# Editing a nanobody against a RelE/ParE family toxin

A tryptophan on a strand, next to a helical surface of small hydrophobic and acidic side chains, marks this site on a type II toxin-antitoxin RelE/ParE family toxin from an unclassified Gemmatimonas. The binder is a nanobody. Every structure and binding outcome here is computed, not measured.

The target, possibly one domain of the protein: MLPLRWTELAVTNLADIADFISQNSPIYAESVVARIEQQVRHLRSHPHMGKPAPEAGDLDIRELVVDSFRVFYRARHDGIELLAIVHGRQQLPNLE

The starting nanobody, numbered sequentially rather than by an antibody scheme: QVQLVESGGGLVQAGGSLRLSCAASGFDEDPITDYWYRQAPGKEREWVAAISASRERARYADSVKGRFTISRDNAKNTVYLQMNSLKPEDTAVYYCNVFPLMSDGGIGFYWGQGTQVTVSA

Modelled complex:
Amino acid sequence: MLPLRWTELAVTNLADIADFISQNSPIYAESVVARIEQQVRHLRSHPHMGKPAPEAGDLDIRELVVDSFRVFYRARHDGIELLAIVHGRQQLPNLE
Amino acid sequence: QVQLVESGGGLVQAGGSLRLSCAASGFDEDPITDYWYRQAPGKEREWVAAISASRERARYADSVKGRFTISRDNAKNTVYLQMNSLKPEDTAVYYCNVFPLMSDGGIGFYWGQGTQVTVSA
């Protein structure tokens, strides 16, 4: 399994999503976070399961879709780096 | 393994105060967000308050705003809920919930067992 790292931006994105949902439905917030975590954990064994994210301009950047959220990550031979999590139609943020 | 130990619940007269504590252990870093929820008899669990460690921002449900204060002691890995001007409708089991990032990249919500708060008229 590849090592997995969350960037500060990805952590902040997930926290904001969880906060927004949990104010109305803590059960739904928990299930969304669980589904995102489960899919992200699979990347450690299946780093190319997401699709390429060509708008990022980096060949290593890919995205998973989980519910209405897009999870951007970088897959390299030595690890997985979670870059951002955005709501469906939002533009990809400026990734470094 | 993640462990949450809640304390501070009890029986109090309307208008009184209680301070709840939730001591957390079993992860290497401060939680992303700490939450308090409550569940009154016959009702669904509802959000009460949240505080983000990275932003140190507190947020409250409208029903408790101005009466409750969430805070965190990072050195003790403990989150608090100061409850003032308590009302009978605040009677519920109060749950802490933490949202940690684990050193292996794991993430998720973890719940305490709850502490009973009873506010008598």

Each design edits the best one so far, the working design, and is compared with it.

## I32→F/Y35→V

In the binder's CDR1, I32 rests against the target's V11 and Y35 hydrogen-bonds to its D19. What does I32→F/Y35→V do to binding?

It is predicted to weaken it sharply, leaving no reliable pose. Valine cannot make the hydrogen bond and phenylalanine may crowd V11, but either edit could be responsible.

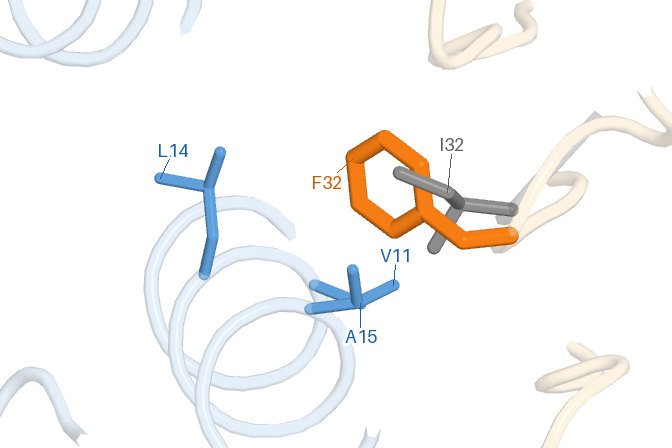
I32→F beside the target's V11, L14 and A15, with the old side chain gray, the new one orange and target residues blue. Dashes in these pictures mark polar contacts in a single prediction; a bond that most other predictions lack is treated as absent in the text.

## L101→I

L101, in CDR3, leans on the target's tryptophan, W6. Is L101→I a gain or a loss?

Seemingly a loss in predicted binding, with no dependable placement on the target. Isoleucine branches closer to the backbone, so shape probably matters here as well as hydrophobicity.

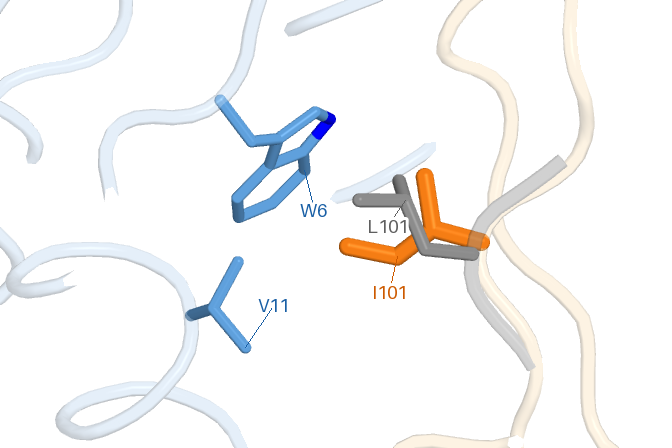
L101→I with the target's W6 and V11.

## Y35→H

The binder's Y35 offers its hydroxyl to the target's D19. How does Y35→H fare?

Predicted binding improves, and H35 joins the working design. Histidine keeps the bond to D19. The binder's T33 now bonds to D19 too, its Y37 bonds to the target's S22, and its I32 reaches L14, while F99 leaves the target's L14 and A15. The smaller polar ring may let CDR1 settle closer.

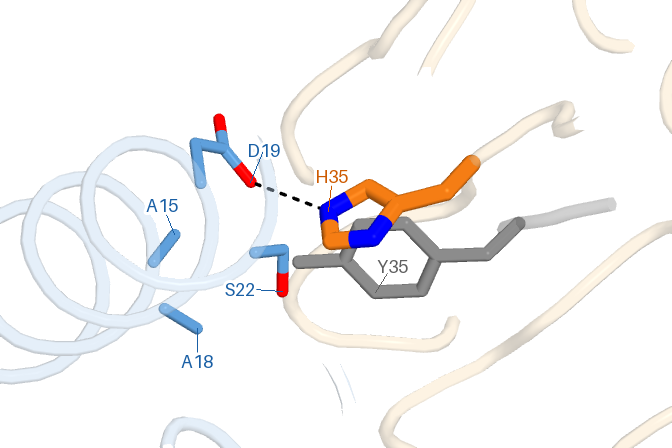
Y35→H with the target's A15, A18, D19 and S22.

## F99→Y

F99, in CDR3, now touches the target's A18, A29 and V33. What does F99→Y do?

It strengthens modelled binding and is kept. Y99 lies against the target's A18, E30 and V33 and hydrogen-bonds to E30's backbone. The binder's N97 also bonds to E30, and its F109 gains the target's V33 and A34. These additions seem to outweigh losing the Y37 bond to S22 and a salt bridge from the binder's D104 to the target's R41.

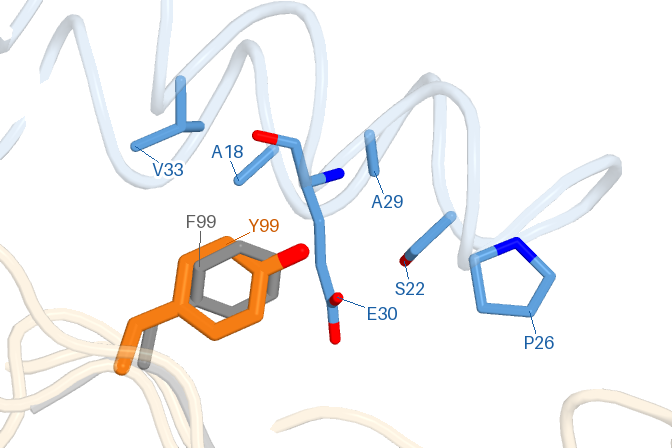
F99→Y with target residues including A18, A29, E30 and V33.

## L101→V

The binder's L101 still sits against the target's W6. Does L101→V help or hurt?

It appears to hurt predicted binding badly. Valine, probably too short, holds no lasting target contact. The binder's N97 and Y99 also let go of the target's E30, though the D104 salt bridge to R41 returns.

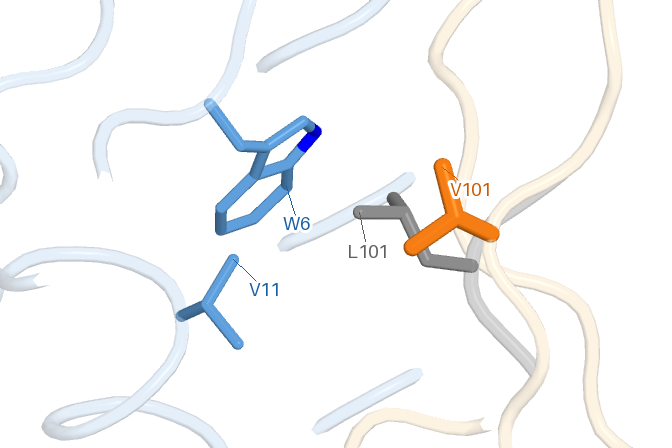
L101→V with the target's W6 and V11.

## T33→I/G105→D

The binder's T33 hydrogen-bonds to the target's D19, and the backbone of G105, in CDR3, bonds to its W6. What is the outcome of T33→I/G105→D?

Predicted binding is severely impaired, and no convincing complex emerges. Isoleucine lacks threonine's hydroxyl, and aspartate may strain a loop that suits glycine. The two effects cannot be separated.

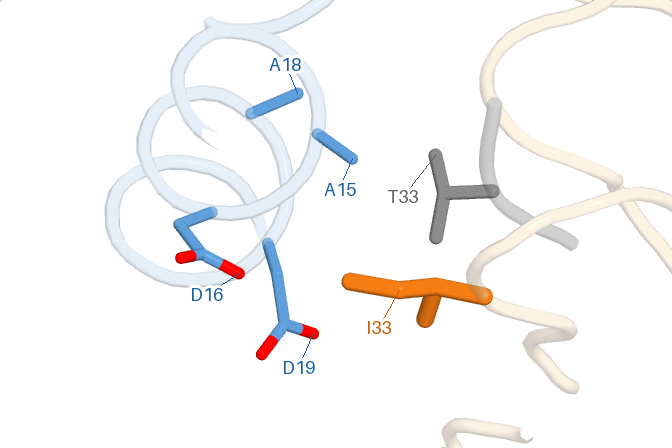
T33→I with the target's A15, D16, A18 and D19.

## E29→Y/Y99→I

The binder's E29, in CDR1, has no regular partner, while Y99 touches the target's A18, E30 and V33 and bonds to E30's backbone. What does E29→Y/Y99→I do?

It strengthens predicted binding, and both edits carry forward. Y29 still has no lasting contact, and I99 keeps only V33. The binder's T33 gains the target's A15, Y37 regains S22, and F109 trades the target's A34 for A29, while N97 loses E30.

Tyrosine's backbone bond is evidently dispensable. A smaller residue at 99 may ease the fit, or removing a negative charge may suit this acidic surface, but neither edit can be credited alone.

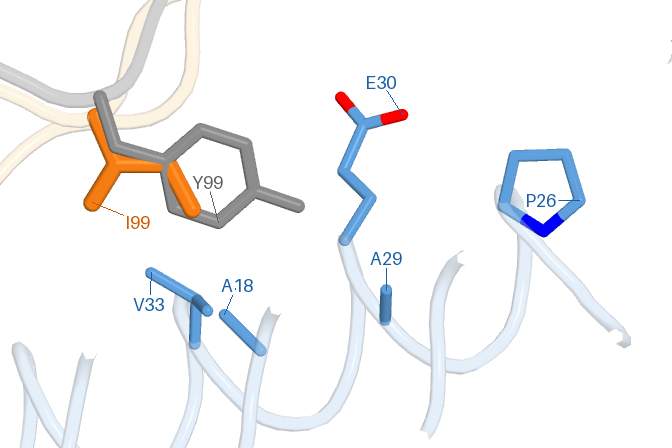
Y99→I with the target's A18, P26, A29, E30 and V33.

## G105→N

The binder's G105 meets the target's W6 through a backbone hydrogen bond. Is G105→N a gain or a loss?

Seemingly a loss in computed binding. N105 keeps that bond and adds another to the backbone of the target's L4, but the binder's I32 leaves L14 and its I99 leaves V33. The new bond may come at the price of shifting the hydrophobic contacts.

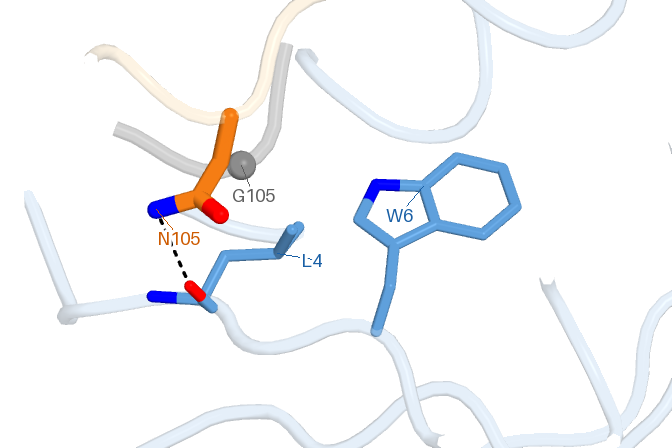
G105→N with the target's L4 and W6.

## I32→P

The binder's I32 now covers the target's V11, L14 and A15. How does I32→P fare?

Predicted binding falls steeply, with no trustworthy pose. Proline has less reach and restricts the backbone, so it probably cannot hold CDR1 against this hydrophobic patch.

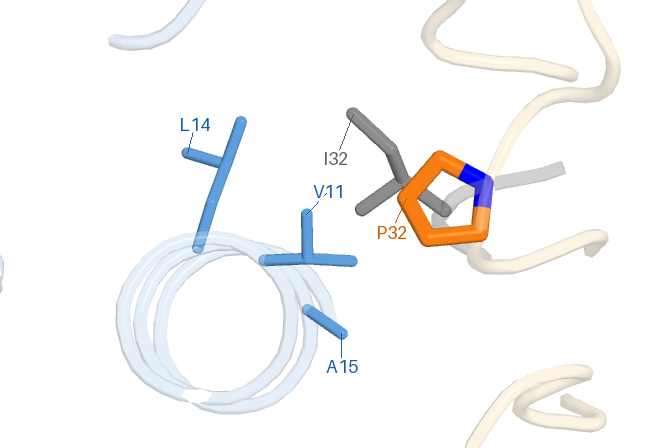
I32→P, overlaid on the earlier design's pose, with the target's V11, L14 and A15.

## S52→D

S52, in CDR2, only grazes the target's A15 and D19. What does S52→D do?

Nothing notable: predicted binding holds about steady, and S52 stays. The aspartate lands near the like charge of the target's D16, a repulsion perhaps softened by solvent.

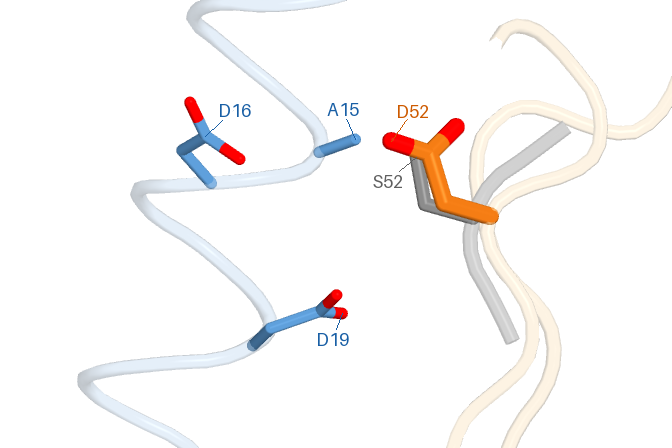
S52→D with the target's A15, D16 and D19.

## I32→W/H35→W

The binder's I32 contacts the target's V11, L14 and A15, and H35 bonds to its D19. Is I32→W/H35→W a step forward or back?

Apparently a long step back in predicted binding. W35 bonds to D19 and presses against it and A18, but W32 finds no lasting contact. The binder's T33 loses D19 and its R55 loses the target's T12, although Y37 now packs against S22 and R59 forms a salt bridge with D19. The bulky rings may together displace CDR1.

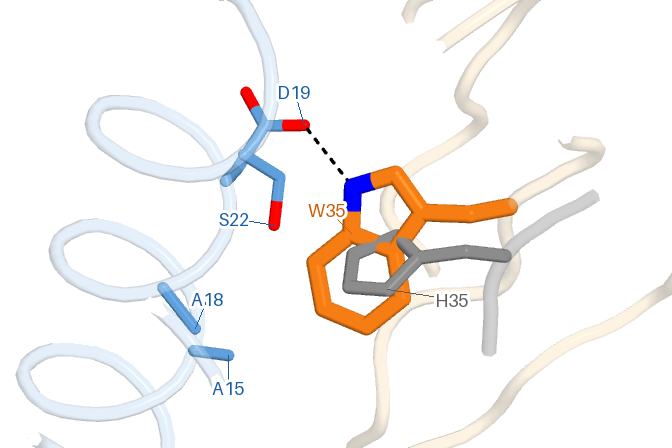
H35→W with the target's A15, A18, D19 and S22.

## F109→L

F109, in CDR3, spans the target's A29, E30 and V33. What is the outcome of F109→L?

Modelled binding is impaired. Leucine keeps E30 and V33 but misses A29, despite a new salt bridge from the binder's D104 to the target's R44. A flat ring probably covers this helix better.

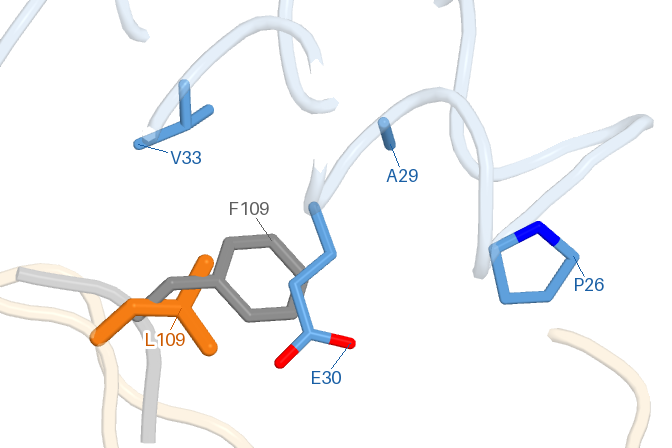
F109→L with the target's P26, A29, E30 and V33.

## I32→P/T33→V

The binder's I32 lies on the target's V11, L14 and A15, while T33 touches A15 and D19 and bonds to the latter. What does I32→P/T33→V do?

It weakens predicted binding greatly, and the nanobody has no credible placement. Valine removes the hydroxyl that bonds to D19, but proline alone already fares this way, so valine's share is unknown.

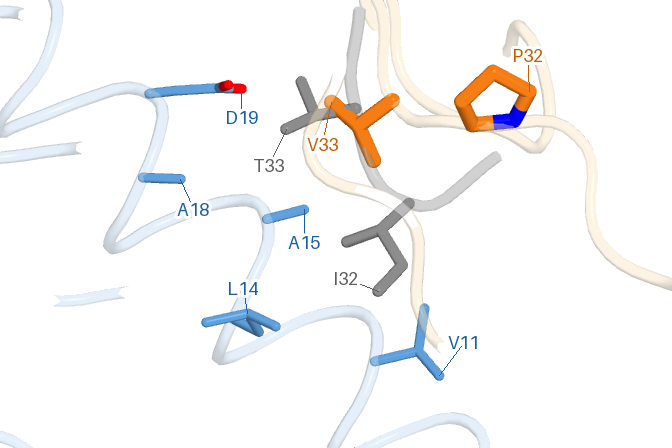
I32→P/T33→V, overlaid on the earlier design's pose, with the target's V11, L14, A15, A18 and D19.

## G108→L

G108, in CDR3, just brushes the target's V33. Is G108→L a gain or a loss?

Seemingly a large loss in predicted binding. Leucine merely skims the target's E37, so the contacts do not explain it. The loop may need glycine's backbone freedom.

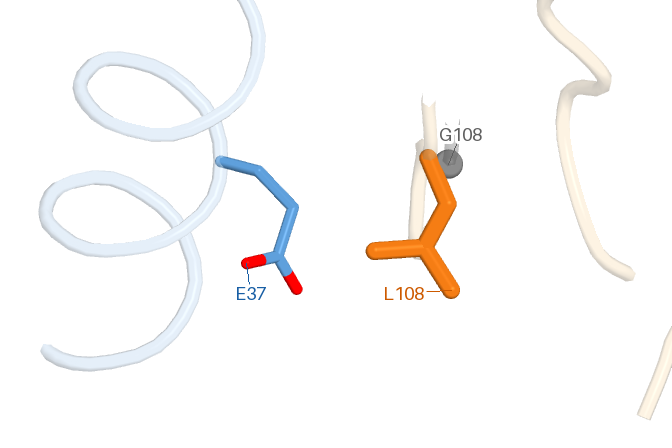
G108→L with the target's E37.

## L101→W

The binder's L101 rests on the target's W6. How does L101→W fare?

Computed binding is heavily impaired. W101 reaches both W6 and V11, but the binder's I32 loses V11, I107 loses L14, and G105 loses its backbone bond to W6. The binder's A50 does gain the target's D19, and R59 forms a salt bridge with D16. The large ring likely pushes its neighbours out of place.

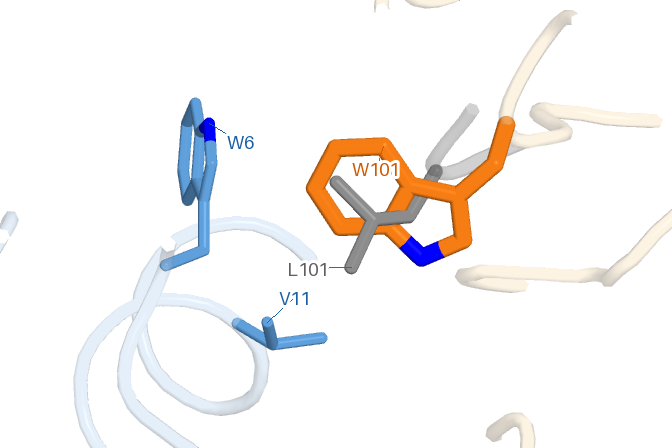
L101→W with the target's W6 and V11.

## D34→M/F109→M

The binder's D34, in CDR1, has no consistent target contact, while F109 covers the target's A29, E30 and V33. What does D34→M/F109→M do?

It weakens predicted binding considerably. M34 stays unengaged and M109 keeps the same partners, while the binder's I32 loses the target's A15 and R59 forms a salt bridge with D16. These small shifts explain little. The cost could lie in losing the ring or in reshaping CDR1.

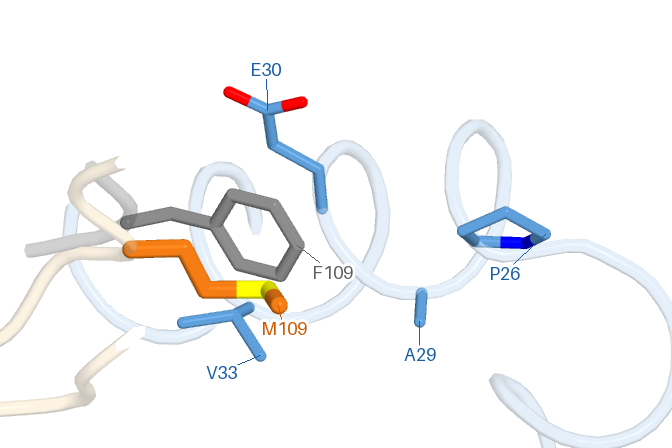
F109→M with the target's P26, A29, E30 and V33.

## What this target wants from a binder

The best design overall carries E29→Y/Y35→H/F99→I. It is predicted to bind far better than the start, and its interface is modelled with confidence.

Its sequence: QVQLVESGGGLVQAGGSLRLSCAASGFDYDPITDHWYRQAPGKEREWVAAISASRERARYADSVKGRFTISRDNAKNTVYLQMNSLKPEDTAVYYCNVIPLMSDGGIGFYWGQGTQVTVSA

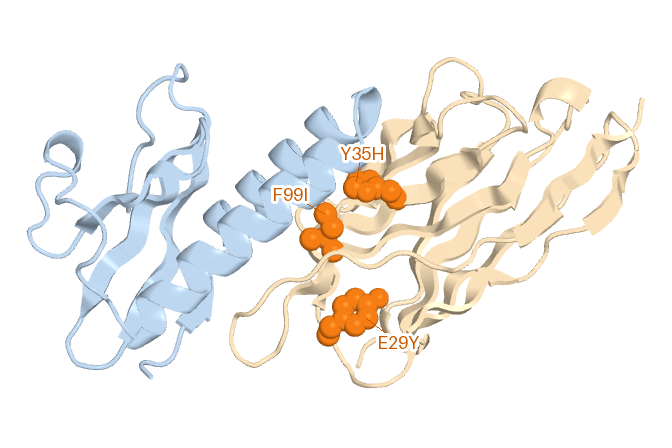
The whole final complex, with the target pale blue, the binder pale orange and side chains that differ from the start as orange spheres.

The predictions favor closely fitted hydrophobic side chains on the binder: isoleucine at 32 for the target's V11, L14 and A15, leucine at 101 for W6, and phenylalanine at 109 for A29, E30 and V33. Isoleucine at 99, tested only alongside Y29, also meets V33. The binder's I107 touches W6, L14 and E37, though it is never varied.

For the target's D19, they favor compact hydrogen-bonding partners, the binder's T33 and H35. Around this core, the binder's S54 and R55 meet the target's T12, and framework residues Y37, W47 and W111 cover its S22, Q23, P26 and E30.

The predictions also favor keeping the binder's glycines at 105, whose backbone bonds to W6, and at 108. They argue against proline at 32, bulky rings at 32 paired with changes at 35, and resizing or rebranching L101. Above all, they disfavor gaining one new contact by disturbing the packing around it.